# Substitutions in a minibinder against ribonuclease VapC

How does a small protein hold a surface where oily and charged groups lie side by side? This site on bacterial ribonuclease VapC mixes proline-rich loops, an exposed strand and several charged side chains. A binder must cover nonpolar atoms without cutting polar ones off from both water and a partner.

Target sequence: MSEPPQAPPRVLLDTSVVLATGISPIPGVQAISVATLAELHFGVLVAKTPEVRAERLRRLSILQRRFDPLPVDDAVADSYGQLAAAVVHAGRQPRRRVLDLLIAATAHAHDASLYTRNENDFEGLEHLIEVVPV

Starting minibinder, 65 residues: MTRRERAQEILENIKARLRAGGFIPLEVEREEFPDGSIRWTVFVMDAKPGYAGWRFSTHVPASEQ

The predicted pose of the binder on its target:
Amino acid sequence: MSEPPQAPPRVLLDTSVVLATGISPIPGVQAISVATLAELHFGVLVAKTPEVRAERLRRLSILQRRFDPLPVDDAVADSYGQLAAAVVHAGRQPRRRVLDLLIAATAHAHDASLYTRNENDFEGLEHLIEVVPV
Amino acid sequence: MTRRERAQEILENIKARLRAGGFIPLEVEREEFPDGSIRWTVFVMDAKPGYAGWRFSTHVPASEQ
């Protein structure tokens, strides 16, 4: 009896990974959250010079053509509640990290590993999501 | 086996792996590089819960073609 082909794992890229250059290729089937898209739009609008704004807009446009970001649906909302409760249980304030928590909640709801360059932002959540430093 | 046929076989194996994971292939992009290597990118829908927006990429060195 032959084994079926091995399925690649689900991976969610946080904003730090999306913006990174010079990193090794990330394995798996990849997606981003709409919360990352929100952060990128903000970055365009607060750019300090026209040259930085143009570059950030160019990168955002490329990303939008290549990804249809995962939404905050009912499952992500439920996952957000669980992650935010864990932050409160650890004695921290979830309202300081709403976009990061929405990204982590998207990973949790989709059974995806969260890839990040800032793993400390997700400290205390490792029992609920797999956090992979890049 | 021709280079074109080998490249198609690699792509079909990628699609089979993706389907086994519950993904539905939607679109395929092929990038060629000056060293003769190829990158396949397969855009997929996750059948449950039915969202597009997922992608899988792999790089095939010229030596494997």
């Amino acid at each position: 009896m032959s084994e079926p082909p091995q399925a690649p794992p689900r991976v969610l890229l946080d904003t730090s990974v999306v913006l990174a250059t010079g990193i090794s290729p990330i394995p798996g089937v990849q997606a981003i959250s709409v919360a990352t898209l929100a952060e990128l739009h903000f970055g365009v609008l607060v750019a300090k010079t026209p040259e930085v704004r143009a570059e950030r807009l160019r990168r955002l446009s490329i990303l939008q053509r290549r990804f249809d970001p995962l939404p905050v649906d009912d499952a992500v909302a439920d996952s957000y509640g669980q992650l935010a409760a864990a932050v409160v249980h650890a004695g921290r304030q979830p309202r300081r990290r709403v976009l990061d928590l929405l990204i982590a909640a998207t990973a949790h709801a989709h059974d995806a590993s969260l890839y990040t360059r800032n793993e400390n932002d997700f400290e205390g959540l490792e029992h609920l999501i797999e956090v992979v430093p890049v | 086996m021709t280079r074109r046929e080998r490249a198609q076989e690699i792509l079909e194996n990628i699609k089979a792996r993706l389907r086994a994971g519950g993904f539905i292939p939607l679109e395929v992009e092929r990038e060629e590089f000056p060293d003769g290597s190829i990158r396949w990118t397969v855009f997929v829908m996750d059948a449950k819960p039915g969202y597009a927006g997922w992608r899988f990429s792999t790089h095939v060195p010229a030596s494997e073609q």

All structures and binding effects here are inferred by computation, not observed in experiments. Substitutions are in the binder, and each variant is built on the best design so far.

## W54Y/R55Y

Is W54Y/R55Y predicted to outperform the starting design? No, it falls far short.

On binder strand 3, W54 lies against target R10, V29, Q30, A31, L70 and H110, while R55 pairs its backbone with target Q30. In the variant, Y54 takes over that pairing and Y55 moves to target P8 and G28, suggesting that the strand slips by one residue.

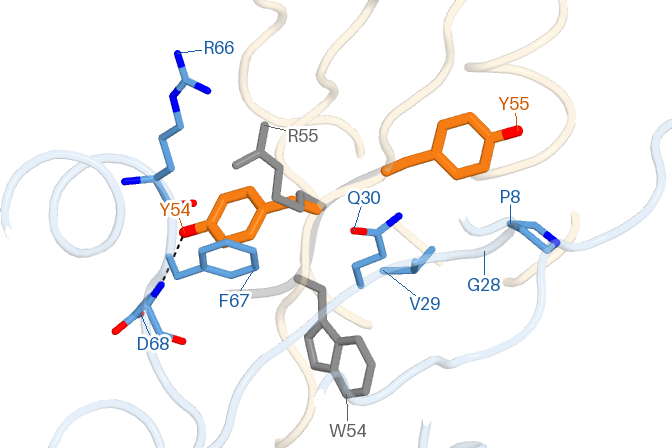
W54Y/R55Y, with old side chains gray, new ones orange, and target residues including P8, Q30 and F67 blue. Dashes in these pictures mark polar contacts in a single prediction; the text goes by what most predictions agree on, which may be fewer bonds.

## E29F/F56Y

Should we expect E29F/F56Y to keep, gain or lose binding? It is likely to lose a great deal.

Binder E29, on strand 1, forms a salt bridge with target R66, whereas F29 finds no lasting partner. On strand 3, Y56 covers target P8, G28 and V29 just as F56 does, so the missing charge pair is the likelier cause.

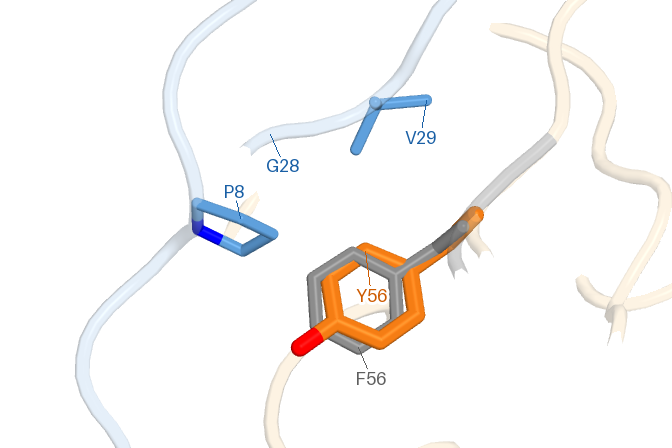
F56Y beside target P8, G28 and V29.

## R17V/F56N

Is predicted binding worse after R17V/F56N? Yes, far worse.

Binder R17, on the helix, hydrogen-bonds to the backbone of target Q6 and joins F56 against target P8. The variant cannot be placed reliably, perhaps because both shorter side chains offer this loop less cover.

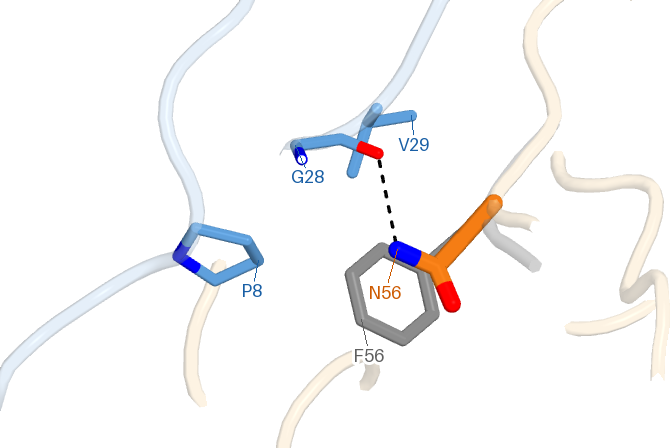
F56N near target P8, G28 and V29.

## F23Q/D46S

Does F23Q/D46S beat the best design so far in modelled binding? No, it trails badly.

Binder F23, on strand 1, rests on target R10 and V29, and D46, on strand 2, forms a salt bridge with the same arginine. Removing ring and charge together may leave it poorly matched, though the variant's position is uncertain.

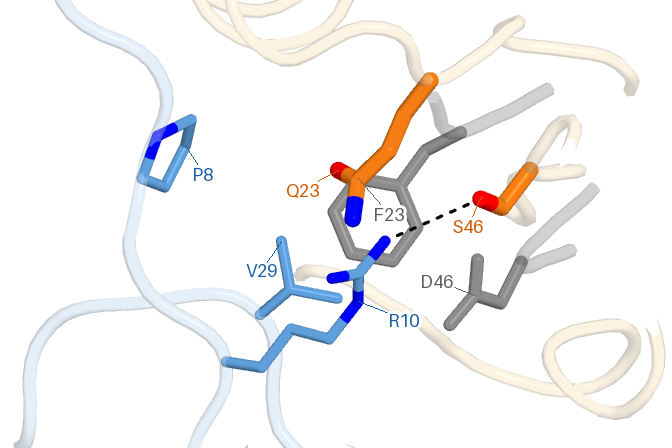
F23Q/D46S with target P8, R10 and V29.

## A52K/W54V

What is expected to happen to binding with A52K/W54V? It is likely to drop sharply.

Binder loop residue A52 only grazes target D68 and L70, but W54 spans six target residues. Valine probably cannot fill that space, although no dependable model of the complex emerges to show it.

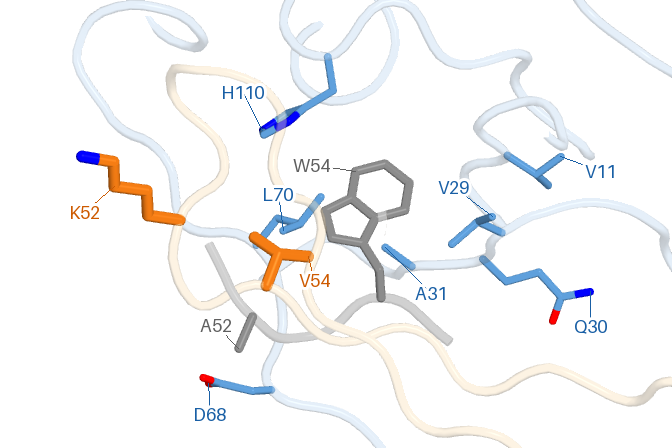
A52K/W54V laid onto the earlier design's pose, near target V29, D68, L70 and H110.

## R17K/F23A

Does R17K/F23A make a poorer predicted binder? Yes, a much poorer one.

Lysine keeps the charge of binder R17 but may not reproduce its bond to target Q6, and alanine lacks the ring that covers target R10 and V29. Either could matter, and the binding arrangement is unresolved.

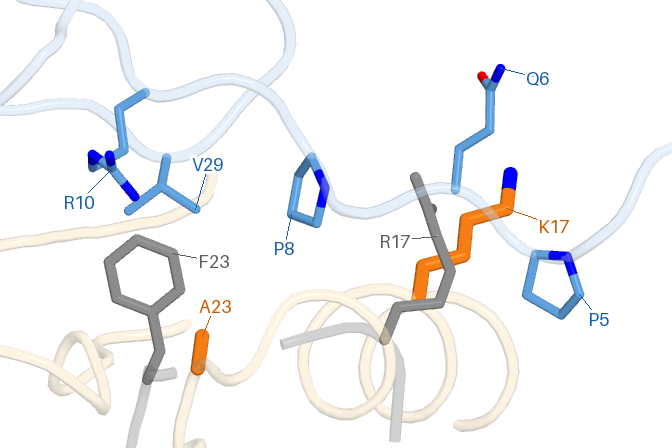
R17K/F23A beside target Q6, P8, R10 and V29.

## F23E/R55D

Can we call F23E/R55D a predicted improvement? No, it underperforms by a wide margin.

Short acids replace the binder's ring against target V29 and its long side chain against target Q30 and F67. Carboxylates are costly to bury, a plausible explanation, but the new contacts cannot be assigned with confidence.

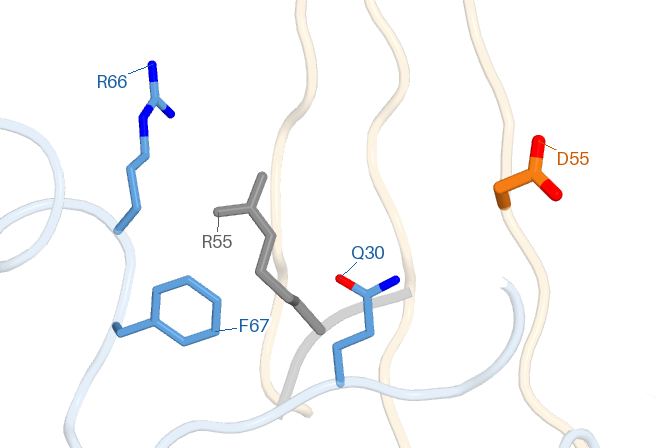
R55D laid onto the earlier design's pose, near target Q30, R66 and F67.

## A52R/W54L

Is A52R/W54L likely to keep, gain or lose binding? A large loss is predicted.

Binder R52 gains a salt bridge with target D68, but of the tryptophan's partners L54 retains only target V29 and A31. Binder G21 and P49 also lose contacts. The new charge pair apparently cannot repay the lost coverage.

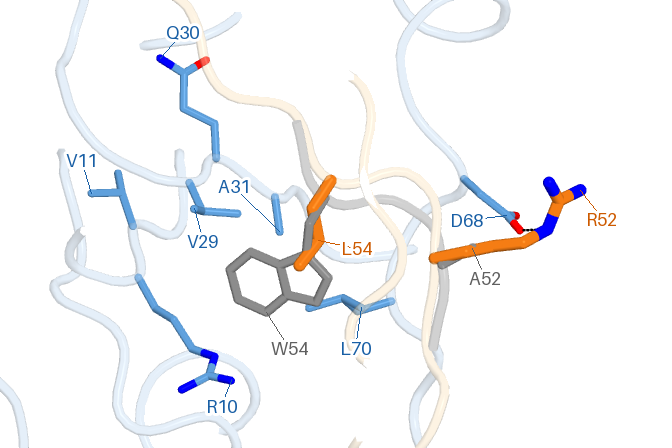
A52R/W54L with target V29, A31, D68 and L70.

## R17L/V44M

Is modelled binding weaker after R17L/V44M? Yes, it is weaker.

Binder L17 lies along target P5 through P8, and M44 on strand 2 presses on target V29, which valine only brushes. However, the hydrogen bonds from binder R17 to target Q6 and binder G21 to target R10 disappear. More nonpolar contact does not guarantee a gain.

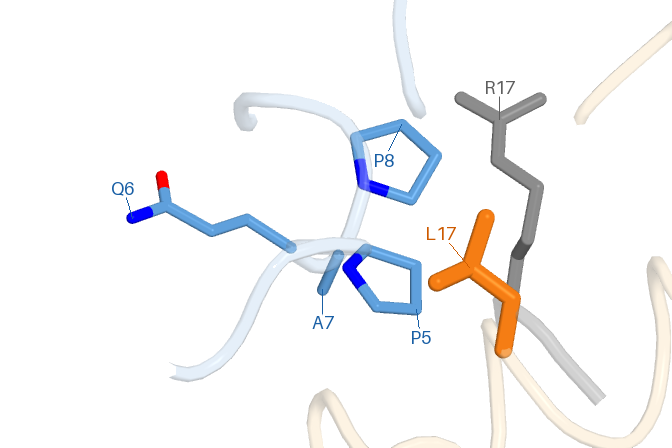
R17L along target P5, Q6, A7 and P8.

## A7R/T58Q

Is A7R/T58Q predicted to outperform the best design so far? Yes, and both substitutions carry forward.

Neither binder position 7, on the helix, nor 58, on strand 3, holds the target before or after, and binder F43 loses touch with target R66. The contacts do not explain this gain.

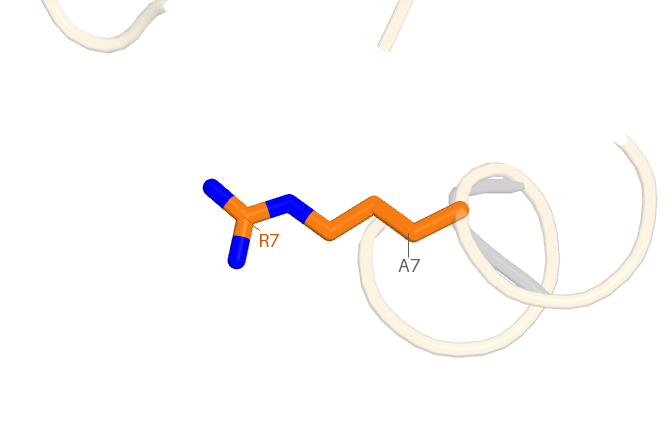
Binder A7R, with no target residue close enough to draw.

## Y51R/A52G

Which way should binding move with Y51R/A52G? It is expected to fall.

Binder loop residue Y51 touches target P71, D73 and H110 and hydrogen-bonds to that aspartate. R51 engages only target H110. Binder G53 gains a backbone bond with target D68, but losing the ring, or loosening the loop with glycine, may cost more.

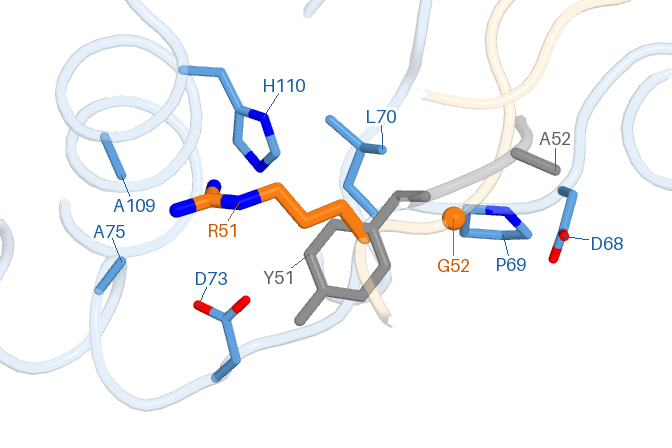
Y51R/A52G near target D68, L70, D73 and H110.

## G21N/F56H

Is the binder predicted to be worse after G21N/F56H? Yes, much worse.

On the helix, binder N21 trades glycine's backbone bond to target R10 for contact with target A7 and P8. Binder H56 bonds to the backbone of target G28 but leaves target P8, as do binder R17 and L18. Disturbed packing around this proline may be responsible.

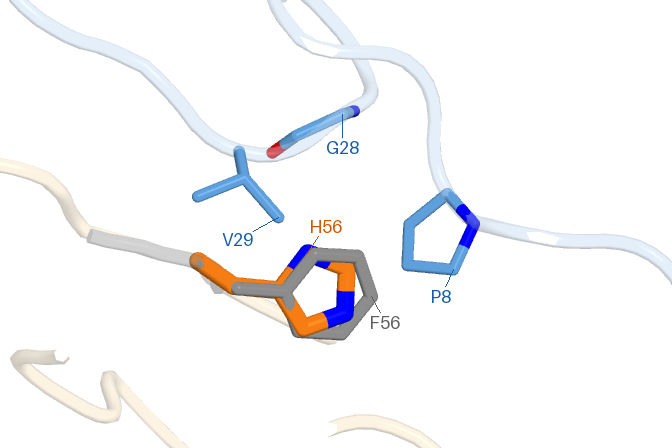
F56H beside target P8, G28 and V29.

## D46T/P49T

Does D46T/P49T come out ahead in computed binding? It does, becoming the best design so far.

Binder T46 gives up the salt bridge with target R10, and loop residue T49 drops proline's contact with target H110. Binder G21 loses its hydrogen bond too. These losses leave the improvement unexplained.

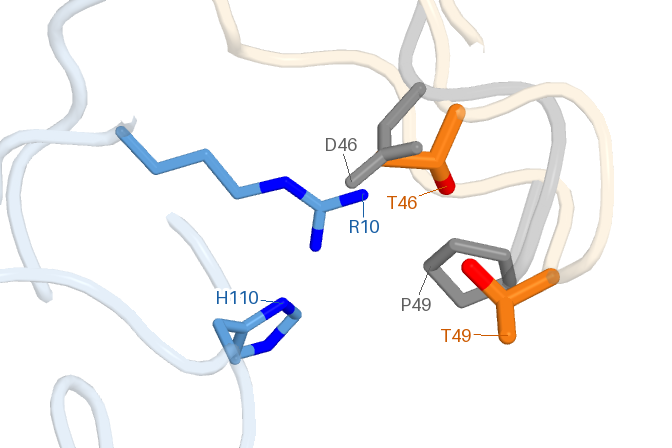
D46T/P49T with target R10 and H110.

## A20Q/F56W

Would you expect A20Q/F56W to keep, gain or lose binding? It is likely to lose.

On the helix, binder Q20 forfeits alanine's faint contact with target P5 and A7. W56 meets the same three target residues as phenylalanine. The larger ring may fit less well, but the contacts cannot settle this.

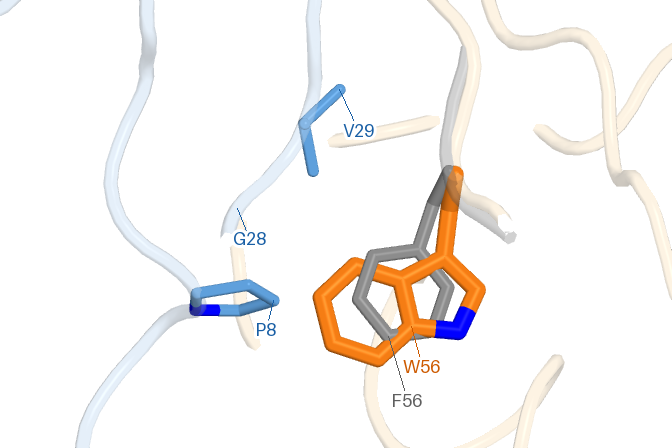
F56W against target P8, G28 and V29.

## A16Y/W54Y

Does predicted binding suffer with A16Y/W54Y? Yes, severely.

On the helix, binder Y16 leans on target P5, which alanine scarcely reaches. Y54 hydrogen-bonds to target H110 but no longer packs against it or target Q30. Every variant replacing W54 has fared very poorly, suggesting that its broad double ring matters, though none changes it alone.

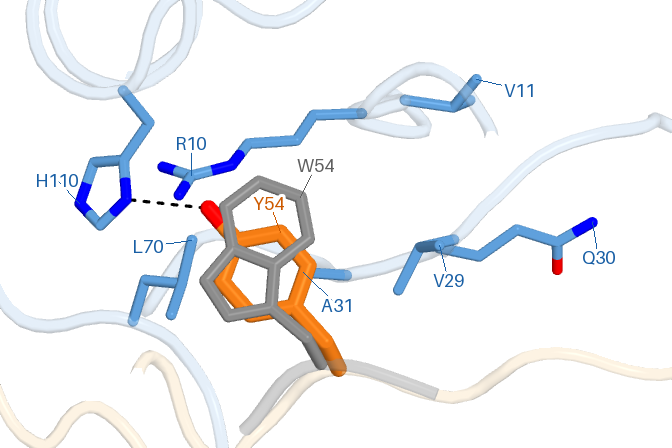
W54Y among target R10, V29, A31, L70 and H110.

## R17M/A20T

Is R17M/A20T predicted to surpass the best design so far? No, it is on par, and is not retained.

Binder M17 keeps target P8 but loses target P5 and the bond to target Q6, while T20 settles against that first proline, P5. Either threonine compensates or the arginine's hydrogen bond is dispensable.

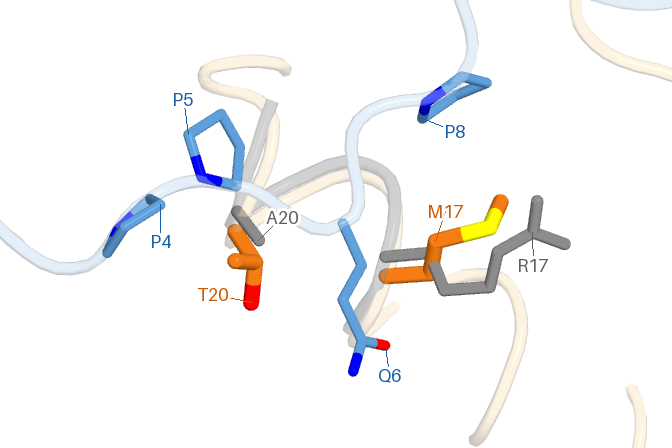
R17M/A20T beside target P4, P5, Q6 and P8.

## R4E/F56Y

Is R4E/F56Y expected to keep, gain or lose binding? It likely keeps it, leaving the best design so far unchanged.

Binder position 4, on the helix, has no stable target partner either way, and Y56 preserves phenylalanine's contacts. Tyrosine thus seems tolerated, which points toward E29F as the trouble in E29F/F56Y.

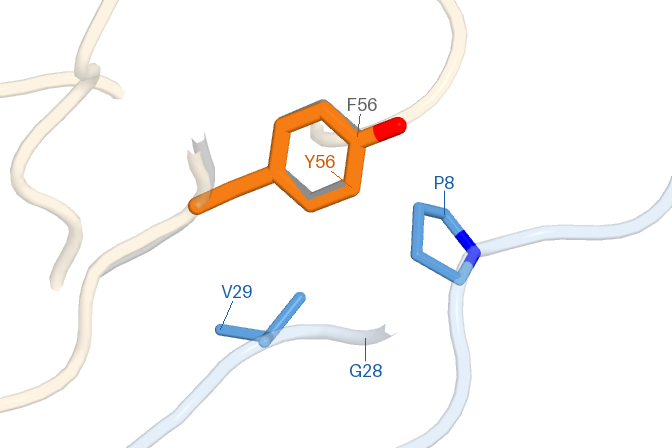
F56Y with target P8, G28 and V29.

## V44A/T46D

Is modelled binding worse after V44A/T46D? No, it is better, and both substitutions stay.

Binder D46 restores the salt bridge with target R10. A44 withdraws from target V29, which binder L18 now meets, while binder A16 and Y51 gain target P5 and L70, respectively. The charge pair, closer seating or both could contribute.

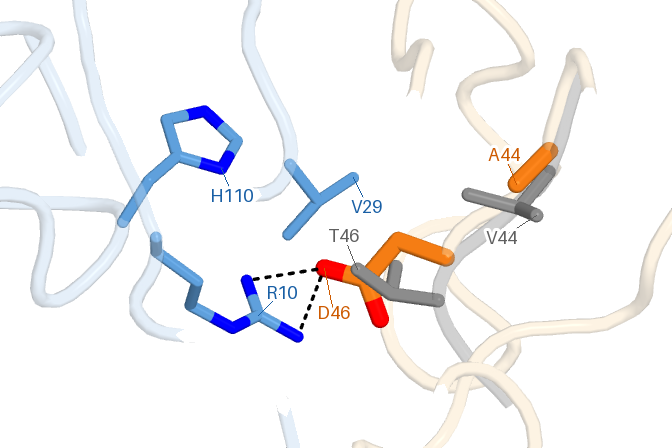
V44A/T46D near target R10, V29 and H110.

## A16R/D46N

Does A16R/D46N improve predicted binding? No, it underperforms.

Binder R16 keeps alanine's contact with target P5, but neutral N46 loses target R10, and binder R17 leaves target P8. The acid may help in this setting, although D46T/P49T improves without it.

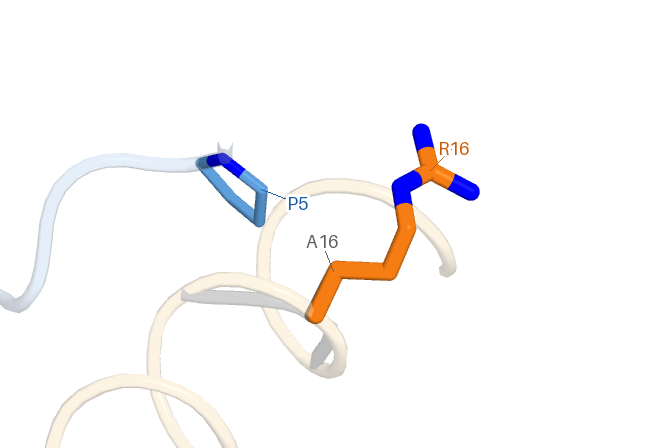
A16R beside target P5.

## The final design

The overall best carries A7R/V44A/P49T/T58Q and is predicted to bind far better than the start, with a confidently modelled interface.

Final sequence: MTRRERRQEILENIKARLRAGGFIPLEVEREEFPDGSIRWTVFAMDAKTGYAGWRFSQHVPASEQ

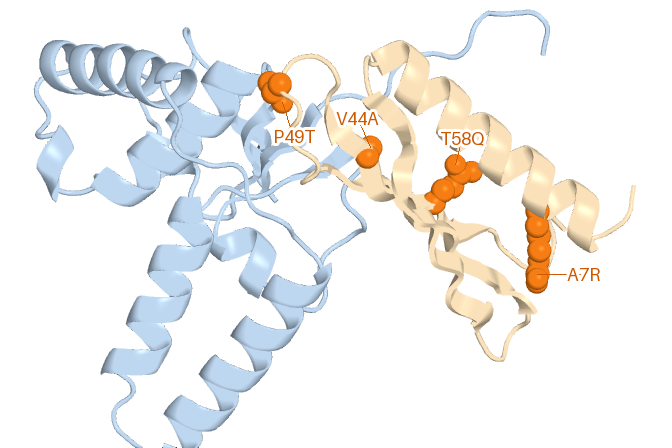
The final complex, with the target pale blue, the binder pale orange and side chains that differ from the start as orange spheres.

## What does this target want?

The predictions favor an interface centered on binder strand 3: tryptophan at 54 spanning target V29, L70 and H110, arginine at 55 pairing its backbone with target Q30, and phenylalanine or tyrosine at 56 covering target P8. Binder F23 and Y51 extend this aromatic surface.

Around it, they favor binder acids at 29 and, less consistently, 46, facing target R66 and R10. Binder position 17 suits arginine, or methionine alongside T20. The four retained substitutions make no steady target contact, and none is tested alone.

The predictions argue against shrinking binder W54, swapping the nonpolar rings for small or strongly polar side chains, and trading broad packing for a single new hydrogen bond or salt bridge.